# Side-chain requirements for a minibinder against a bacterial four helix bundle protein

A helical surface that mixes hydrophobic and charged side chains poses a chemical problem: a binder must cover the nonpolar patches while compensating any charge it shields from water. The target, a bacterial four helix bundle protein, presents such a site. Every structure and outcome described here is computed, and none comes from measurement.

Target sequence: MKTHKDLDVWKDSIELVTRIYRLVSNFPKEERFGLVDQMKRAAVSIPSNIAEGAARNSQKEFFQFLHVALGSIAELETQLIISKKLGFLNDENIFEDLEKIKSKLLGLIRYLRKKRNEK

Starting sequence of the 93-residue minibinder: MNYVGILENNTPEEIIEKLKSLAKEVKEKGSLSALIKFLTLAILFIYIGEADPDMFDLSEDIKKFNEEAKKEFEKNNPDLDKFRKFVEKFASQ

Predicted structure:
């Protein structure tokens, strides 16, 4: 069984966190304790939940933590869409980065669902 | 907010009532926080329905909501103003 450090989705999500922190540093000062804080928390939650799930000795628990990570992806995606509409985003490459992580996470969820159903 | 927990621990009727409550806050107070929560739940429904359709029992009301939300999300770069109007319309139902 591999650790979370061997997962491409975890590695990508760590990089996403750094890019979100850089991205929101340019947001208006009045957003620091609202939207910015929420975006940082959502971003950090993604690799944290992947790592927590991978550390469990249960595919059922891993599956559950991956769903929590998926919820954080949905939240961050929503916040990015709103940030774009408000004119806060100067670079839209972040959406491509998030899409790659989402796709890998959905694929892993589908894989684990299949293994659960094959027993 | 534990969005997955909301989906796992509530009946379909309770989830619809939560969505209506959020939509009401958007319509009446212009709450950005409520809009984010509503949209996050909508997006999560779509993602879970694609990857793990067994996770929750979908009522006809939730299926109808998912179909309408999916149409709004299939557009490139969802238009926030159209999405706000979709949410406000939901509050009236």
């Amino acid at each position: 069984m591999k650790t979370h450090k061997d997962l491409d989705v975890w590695k990508d999500s760590i990089e996403l966190v750094t890019r979100i922190y850089r991205l929101v540093s340019n947001f208006p000062k009045e957003e620091r304790f609202g939207l910015v804080d929420q975006m940082k928390r959502a971003a950090v939650s993604i690799p944290s939940n992947i790592a927590e799930g991978a550390a469990r000795n249960s595919q059922k628990e891993f599956f559950q933590f991956l769903h929590v990570a998926l919820g954080s992806i949905a939240e961050l995606e929503t916040q990015l869409i709103i940030s774009k509409k408000l004119g806060f985003l100067n670079d839209e490459n972040i959406f491509e980065d998030l899409e790659k992580i989402k796709s890998k996470l959905l694929g892993l969820i589908r894989y684990l669902r299949k293994k659960r159903n094959e027993k | 907010m534990n969005y997955v927990g909301i989906l796992e621990n509530n009946t379909p009727e309770e989830i619809i009532e939560k969505l209506k409550s959020l939509a009401k806050e958007v319509k009446e107070k212009g709450s950005l926080s409520a809009l984010i929560k509503f949209l996050t739940l909508a997006i999560l429904f779509i993602y879970i329905g694609e990857a793990d359709p067994d996770m929750f029992d979908l009522s006809e009301d939730i299926k109808k909501f998912n179909e309408e939300a999916k149409k709004e999300f299939e557009k490139n770069n969802p238009d926030l103003d159209k999405f706000r109007k979709f949410v406000e319309k939901f509050a009236s139902q």

The binder's third helix lies along target Leu70, Ala74, Thr78 and Ile82, and the following loop meets target Arg113 and Arg116. Its first and fifth helices add further contacts. Each variant is made from the best design so far, and edits are carried forward only where stated.

## Alanine 51 to asparagine

Binder Ala51, at the end of the third helix, rests against target Leu106 and Ile109. With asparagine here, the variant scores far below the starting design. No reliable pose emerges, perhaps because the larger, polar amide fits poorly against these hydrophobic residues.

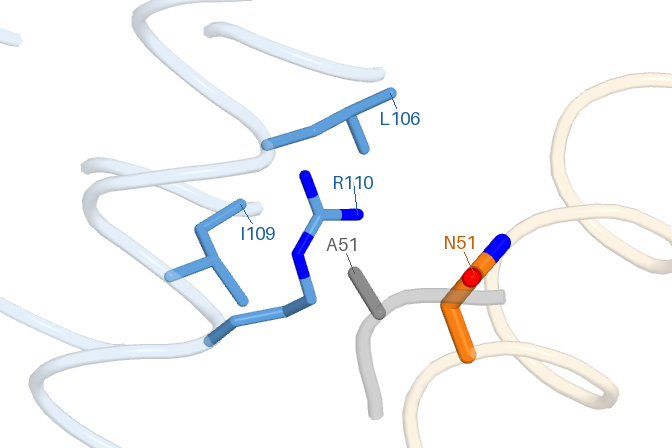
Alanine 51 to asparagine, overlaid on the earlier pose, with the old side chain gray, the new one orange and target Leu106, Ile109 and Arg110 blue. Throughout, dashed lines are the polar contacts of just the one model drawn; some don't hold up in repeat predictions, and the text doesn't count them.

## Leucine 39 to glutamate

Glutamate replaces Leu39, a third-helix residue touching target Thr78. The variant is a poorer predicted binder and cannot be placed confidently. Partial burial of an unpaired charge is a plausible cause.

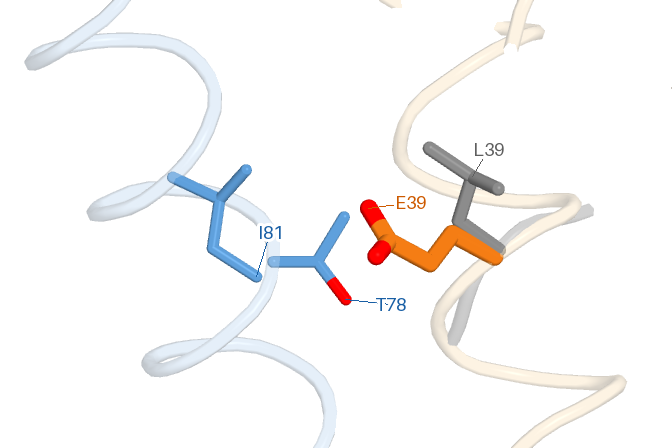
Leucine 39 to glutamate, overlaid on the earlier pose, with target Thr78 and Ile81.

## Asparagine 77 to valine

Binder loop residue Asn77 hydrogen bonds to target Lys84. The valine variant scores far below the starting design. Its pose is uncertain, possibly because valine's side chain cannot make that bond or suits the loop's shape less well.

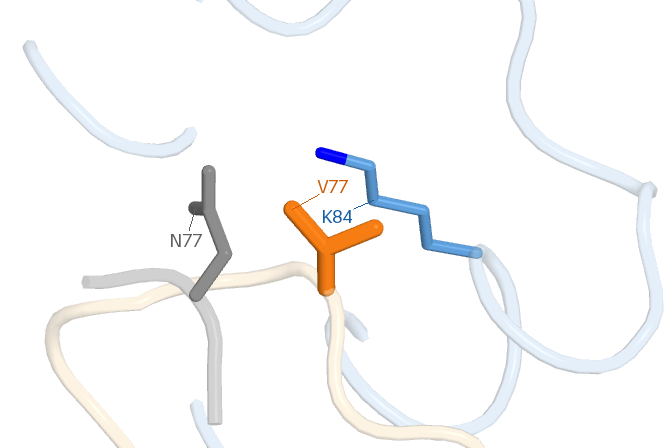
Asparagine 77 to valine, with target Lys84.

## Phenylalanine 83 to leucine

Phe83, in the binder's fifth helix, has no consistent target contact. Leucine here gives a far better predicted binder, and the edit is carried forward. Leu83 meets target Ile81, suggesting that the smaller, more adaptable side chain settles where the ring cannot.

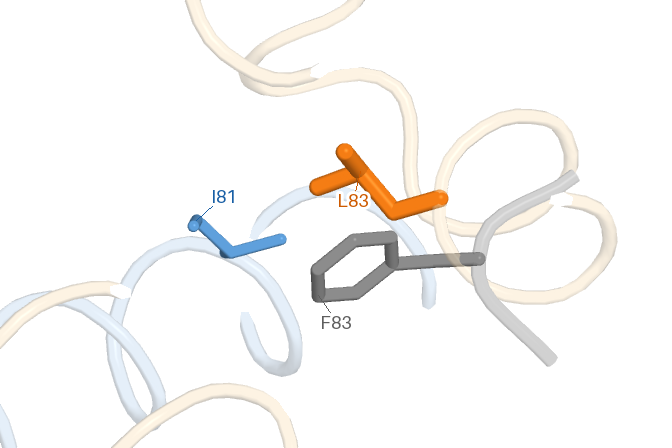
Phenylalanine 83 to leucine, with target Ile81.

## Isoleucine 43 to lysine

Lysine replaces Ile43, which lies on the third helix against target Ala74 and Glu77. This variant scores above the best design so far, so Lys43 is retained alongside Leu83. Its salt bridge with Glu77 probably suits the carboxylate better than a hydrocarbon neighbour does, although contacts elsewhere also change.

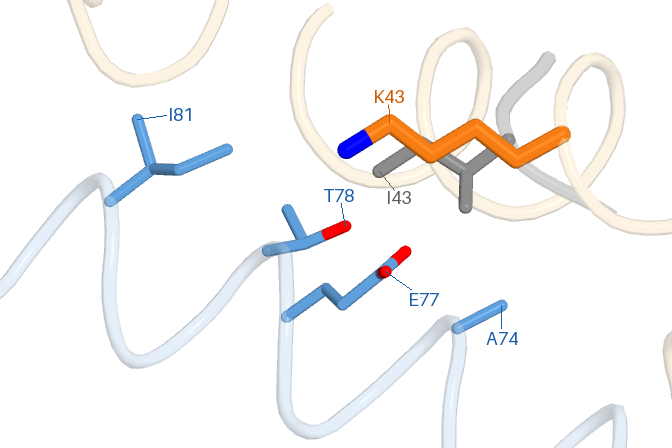
Isoleucine 43 to lysine, with target Ala74, Glu77, Thr78 and Ile81.

## Alanine 51 to threonine

Binder Ala51, now touching target Ile109, becomes threonine. The result is a far poorer predicted binder. Threonine also reaches target Leu106 and Arg110, but binder Asp52 and Asp54 lose their salt bridges with target Arg116, suggesting that the added bulk displaces the loop.

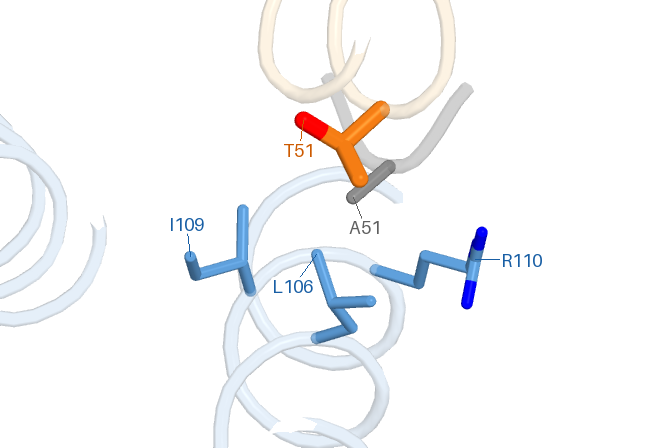
Alanine 51 to threonine, with target Leu106, Ile109 and Arg110.

## Proline 78 to serine

Serine replaces Pro78, a loop residue contacting target Lys84 and Phe95. The variant scores about level with the best design so far, and proline stays. Serine keeps only the Lys84 contact, so the ring's contact with Phe95 seems to matter little.

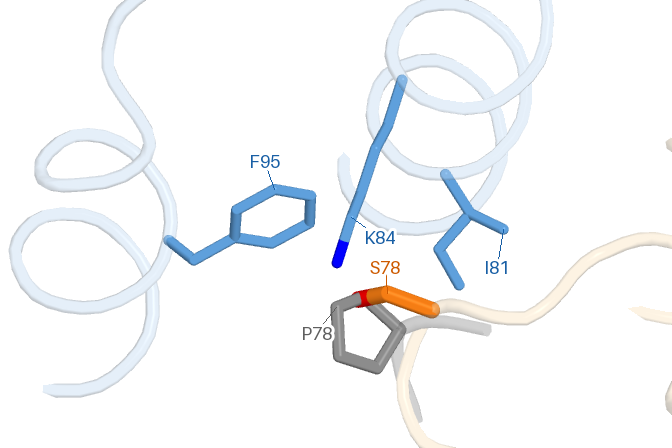
Proline 78 to serine, with target Ile81, Lys84 and Phe95.

## Tyrosine 47 to glutamate

Tyr47, on the binder's third helix, lies against target Leu70 and Lys102 and hydrogen bonds to Glu77 and Lys102. With glutamate, the variant scores far below the best design so far. The new residue touches target Leu106 and pairs with Lys102, but this salt bridge apparently cannot make up for losing the Leu70 packing and the bond to Glu77.

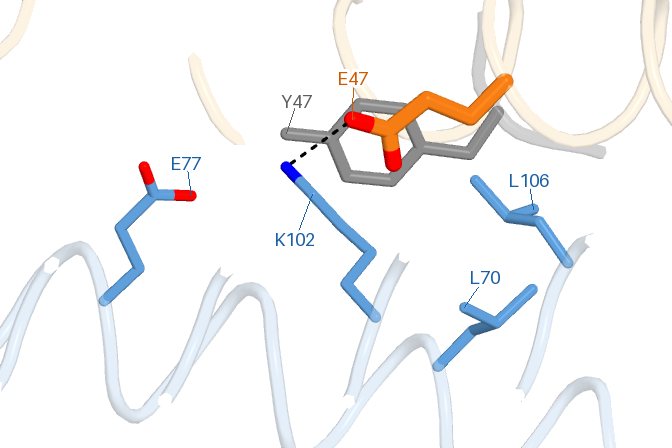
Tyrosine 47 to glutamate, with target Leu70, Glu77, Lys102 and Leu106.

## Methionine 55 to arginine

Binder loop residue Met55 only grazes target His67. Arginine here makes a poorer predicted binder. Its contact is equally slight, but binder Asp52 loses its hydrogen bond to His67, perhaps because the new charge disturbs the acidic loop.

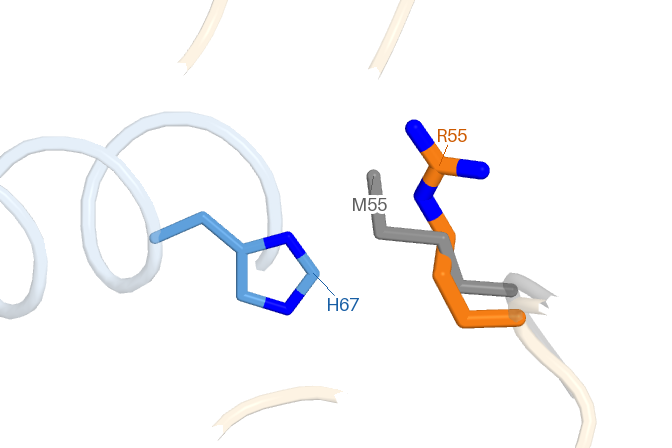
Methionine 55 to arginine, with target His67.

## Leucine 80 to histidine

Histidine replaces Leu80, a fifth-helix residue contacting target Ile81 and Lys85. The variant scores below the best design so far. Only the Lys85 contact survives, suggesting that the more polar ring covers this patch less well.

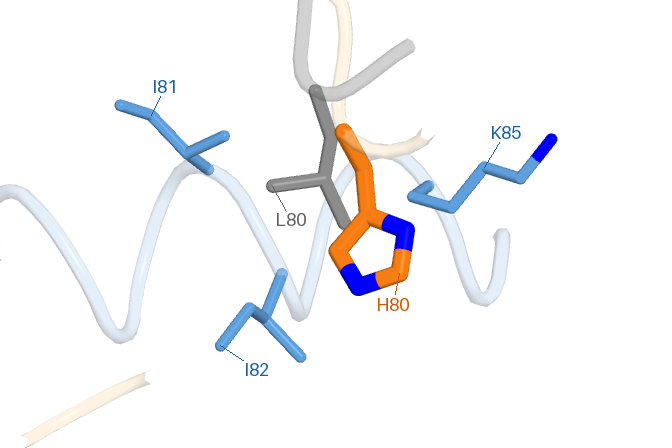
Leucine 80 to histidine, with target Ile81, Ile82 and Lys85.

## Alanine 51 to aspartate

Changing binder Ala51, beside target Ile109, to aspartate yields a far poorer predicted binder. Asp51 gains a salt bridge with target Arg110 and a backbone hydrogen bond to Arg113. However, it leaves Ile109, and the binder's hydrogen bonds to target Thr78 and His67 disappear. Accommodating the larger residue probably strains the wider interface.

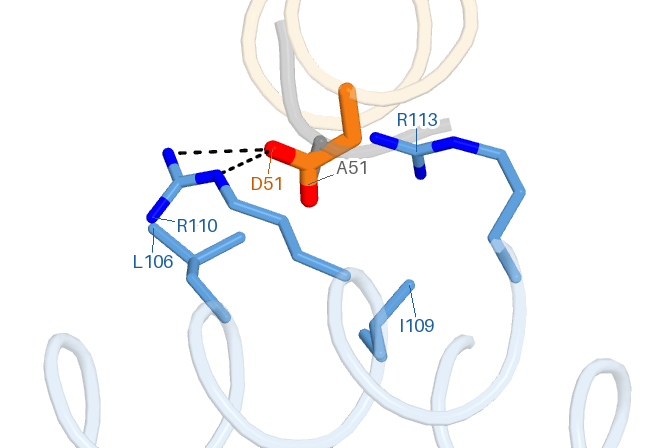
Alanine 51 to aspartate, with target Leu106, Ile109, Arg110 and Arg113.

## Glutamate 50 to lysine

Glu50, late in the binder's third helix, brushes target Arg110. The lysine variant scores below the best design so far. Lys50 only skims target Leu106 and Arg110, while binder Asp54 loses its links to target Arg116 and Asn117. Repulsion from this arginine-rich stretch may contribute.

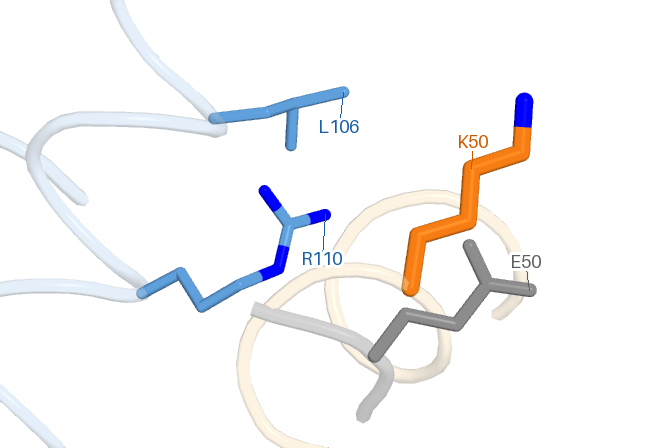
Glutamate 50 to lysine, with target Leu106 and Arg110.

## Proline 53 to serine

Serine in place of loop residue Pro53, which leans on target Arg113, gives a poorer predicted binder. Ser53 hardly reaches that arginine, and binder Asp52 switches its salt bridge from target Arg116 to Arg113. Proline probably supplies both packing and loop rigidity.

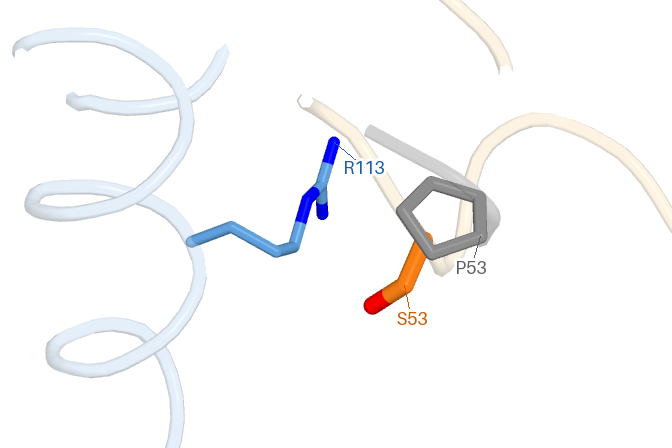
Proline 53 to serine, with target Arg113.

## Aspartate 52 to tryptophan

Binder loop residue Asp52 touches target Phe63, hydrogen bonds to His67 and forms a salt bridge with Arg116. The tryptophan variant scores far below the best design so far. It has no dependable pose, plausibly because the indole removes the charge pairing and crowds the site.

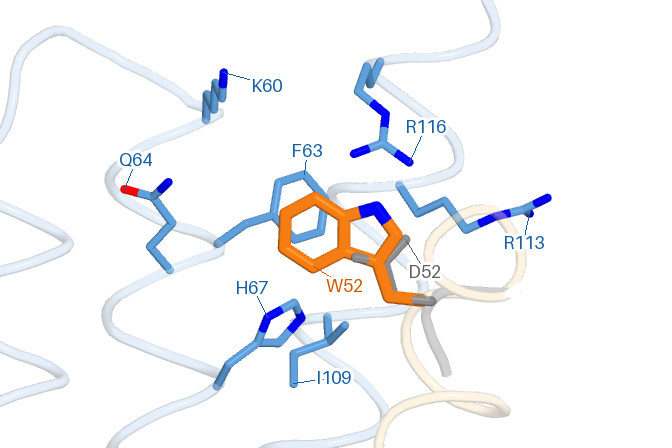
Aspartate 52 to tryptophan, overlaid on the earlier pose, with target residues including Phe63, His67, Arg113 and Arg116.

## Aspartate 54 to asparagine

In the same binder loop, Asp54 forms salt bridges with target Arg113 and Arg116 and a hydrogen bond with Asn117. Asparagine makes the design a poorer predicted binder. Only faint contacts with Arg113 and Asn117 remain, and since the two side chains are similar in size, the missing charge is the likely cause.

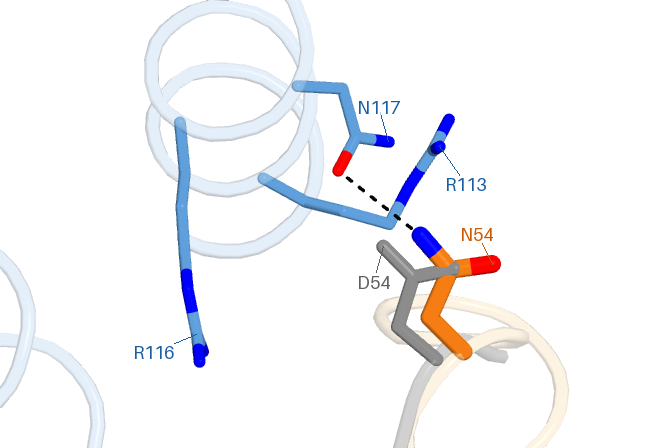
Aspartate 54 to asparagine, with target Arg113, Arg116 and Asn117.

## Leucine 39 to histidine and methionine 55 to glutamine

Binder Leu39, against target Thr78, becomes histidine, while binder Met55, at the fringe of target His67, becomes glutamine. The variant scores far below the best design so far and has no trustworthy pose. A need for nonpolar packing at position 39 would also fit the glutamate result, but these two edits cannot be separated.

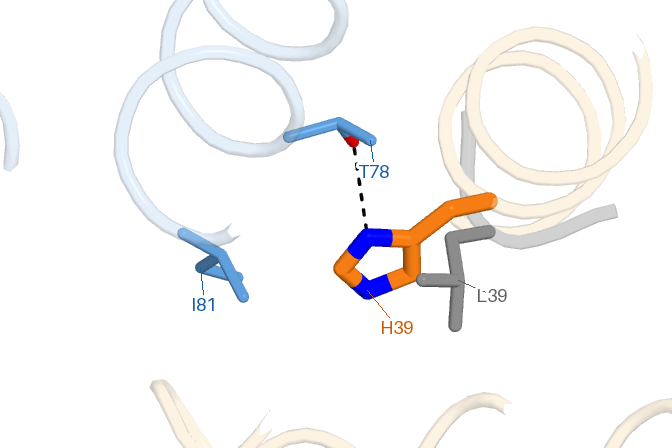
Leucine 39 to histidine, with target Thr78 and Ile81.

## Valine 4 to isoleucine and tyrosine 47 to lysine

Isoleucine replaces first-helix Val4, which touches target His67 and Val68, and lysine replaces Tyr47, which engages target Leu70, Glu77 and Lys102. Together they give a far poorer predicted binder, with no convincing placement. Loss of the aromatic ring could explain both this and the Glu47 result, though isoleucine's share is unknown.

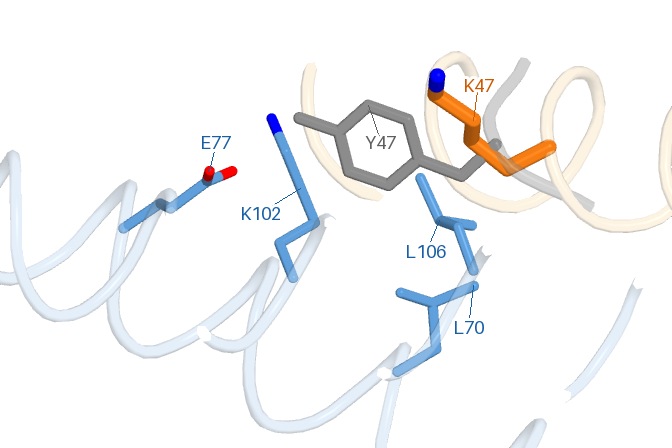
Tyrosine 47 to lysine, overlaid on the earlier pose, with target Leu70, Glu77, Lys102 and Leu106.

## Valine 4 to phenylalanine and proline 78 to valine

Phenylalanine replaces Val4, beside target His67 and Val68, and valine replaces Pro78, beside target Lys84 and Phe95. The variant scores above the best design so far, and both edits are kept. Phe4 preserves the old contacts and adds target Gln64, while Val78 trades proline's partners for target Ile81. Improved nonpolar packing is a reasonable explanation, but neither edit can be credited alone.

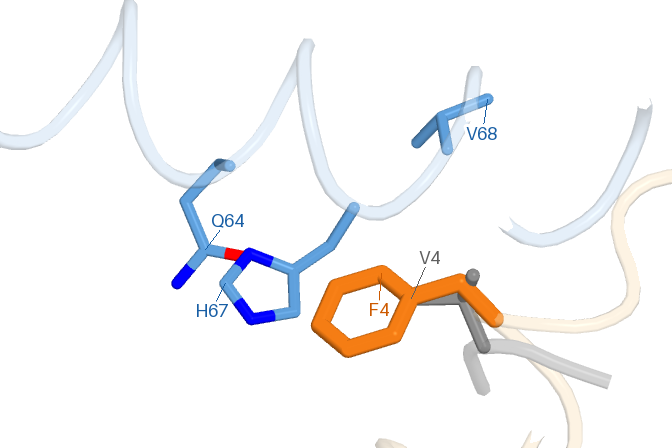
Valine 4 to phenylalanine, with target Gln64, His67 and Val68.

## Alanine 51 to glutamine

Binder Ala51, lying against target Leu106 and Ile109, becomes glutamine. This is a far poorer predicted binder. Gln51 finds no lasting contact, the pose shifts, and binder Leu44 leaves target Leu70. As with the other replacements here, there seems to be too little room.

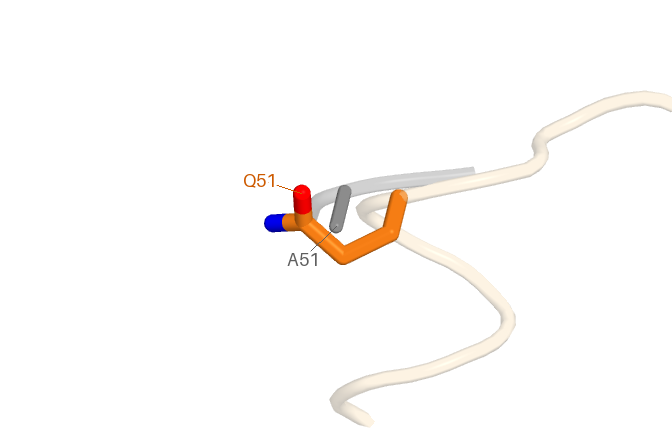
Alanine 51 to glutamine, with the old binder overlaid on the new pose and no target residue near enough to draw.

## What the predictions favor

The best design overall carries Phe4, Lys43, Val78 and Leu83. It scores far above the starting design, and its interface is predicted with confidence.

Final sequence: MNYFGILENNTPEEIIEKLKSLAKEVKEKGSLSALIKFLTLAKLFIYIGEADPDMFDLSEDIKKFNEEAKKEFEKNNVDLDKLRKFVEKFASQ

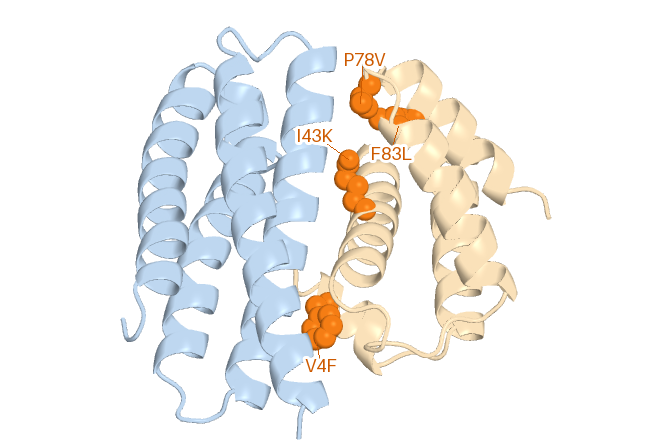
The final complex, with the target pale blue, the binder pale orange and side chains that differ from the start as orange spheres.

The binder's third helix carries the centre of the modelled interface. Here the predictions favor a nonpolar leucine at 39, a lysine at 43 to pair with target Glu77, a tyrosine at 47 that both packs and hydrogen bonds, and a small alanine at 51. In the adjoining loop, they favor aspartates at 52 and 54 around Pro53, facing the target's arginines. On the flanks, they favor leucines at 80 and 83 and, taken as a pair, the hydrophobic Phe4 and Val78.

The predictions disfavor larger residues at binder position 51, positive charge at 50 or 55, and polar replacements for the leucines at 39 and 80, as well as valine in place of Asn77. A new salt bridge appears to help only when it leaves the central packing and hydrogen bonds intact.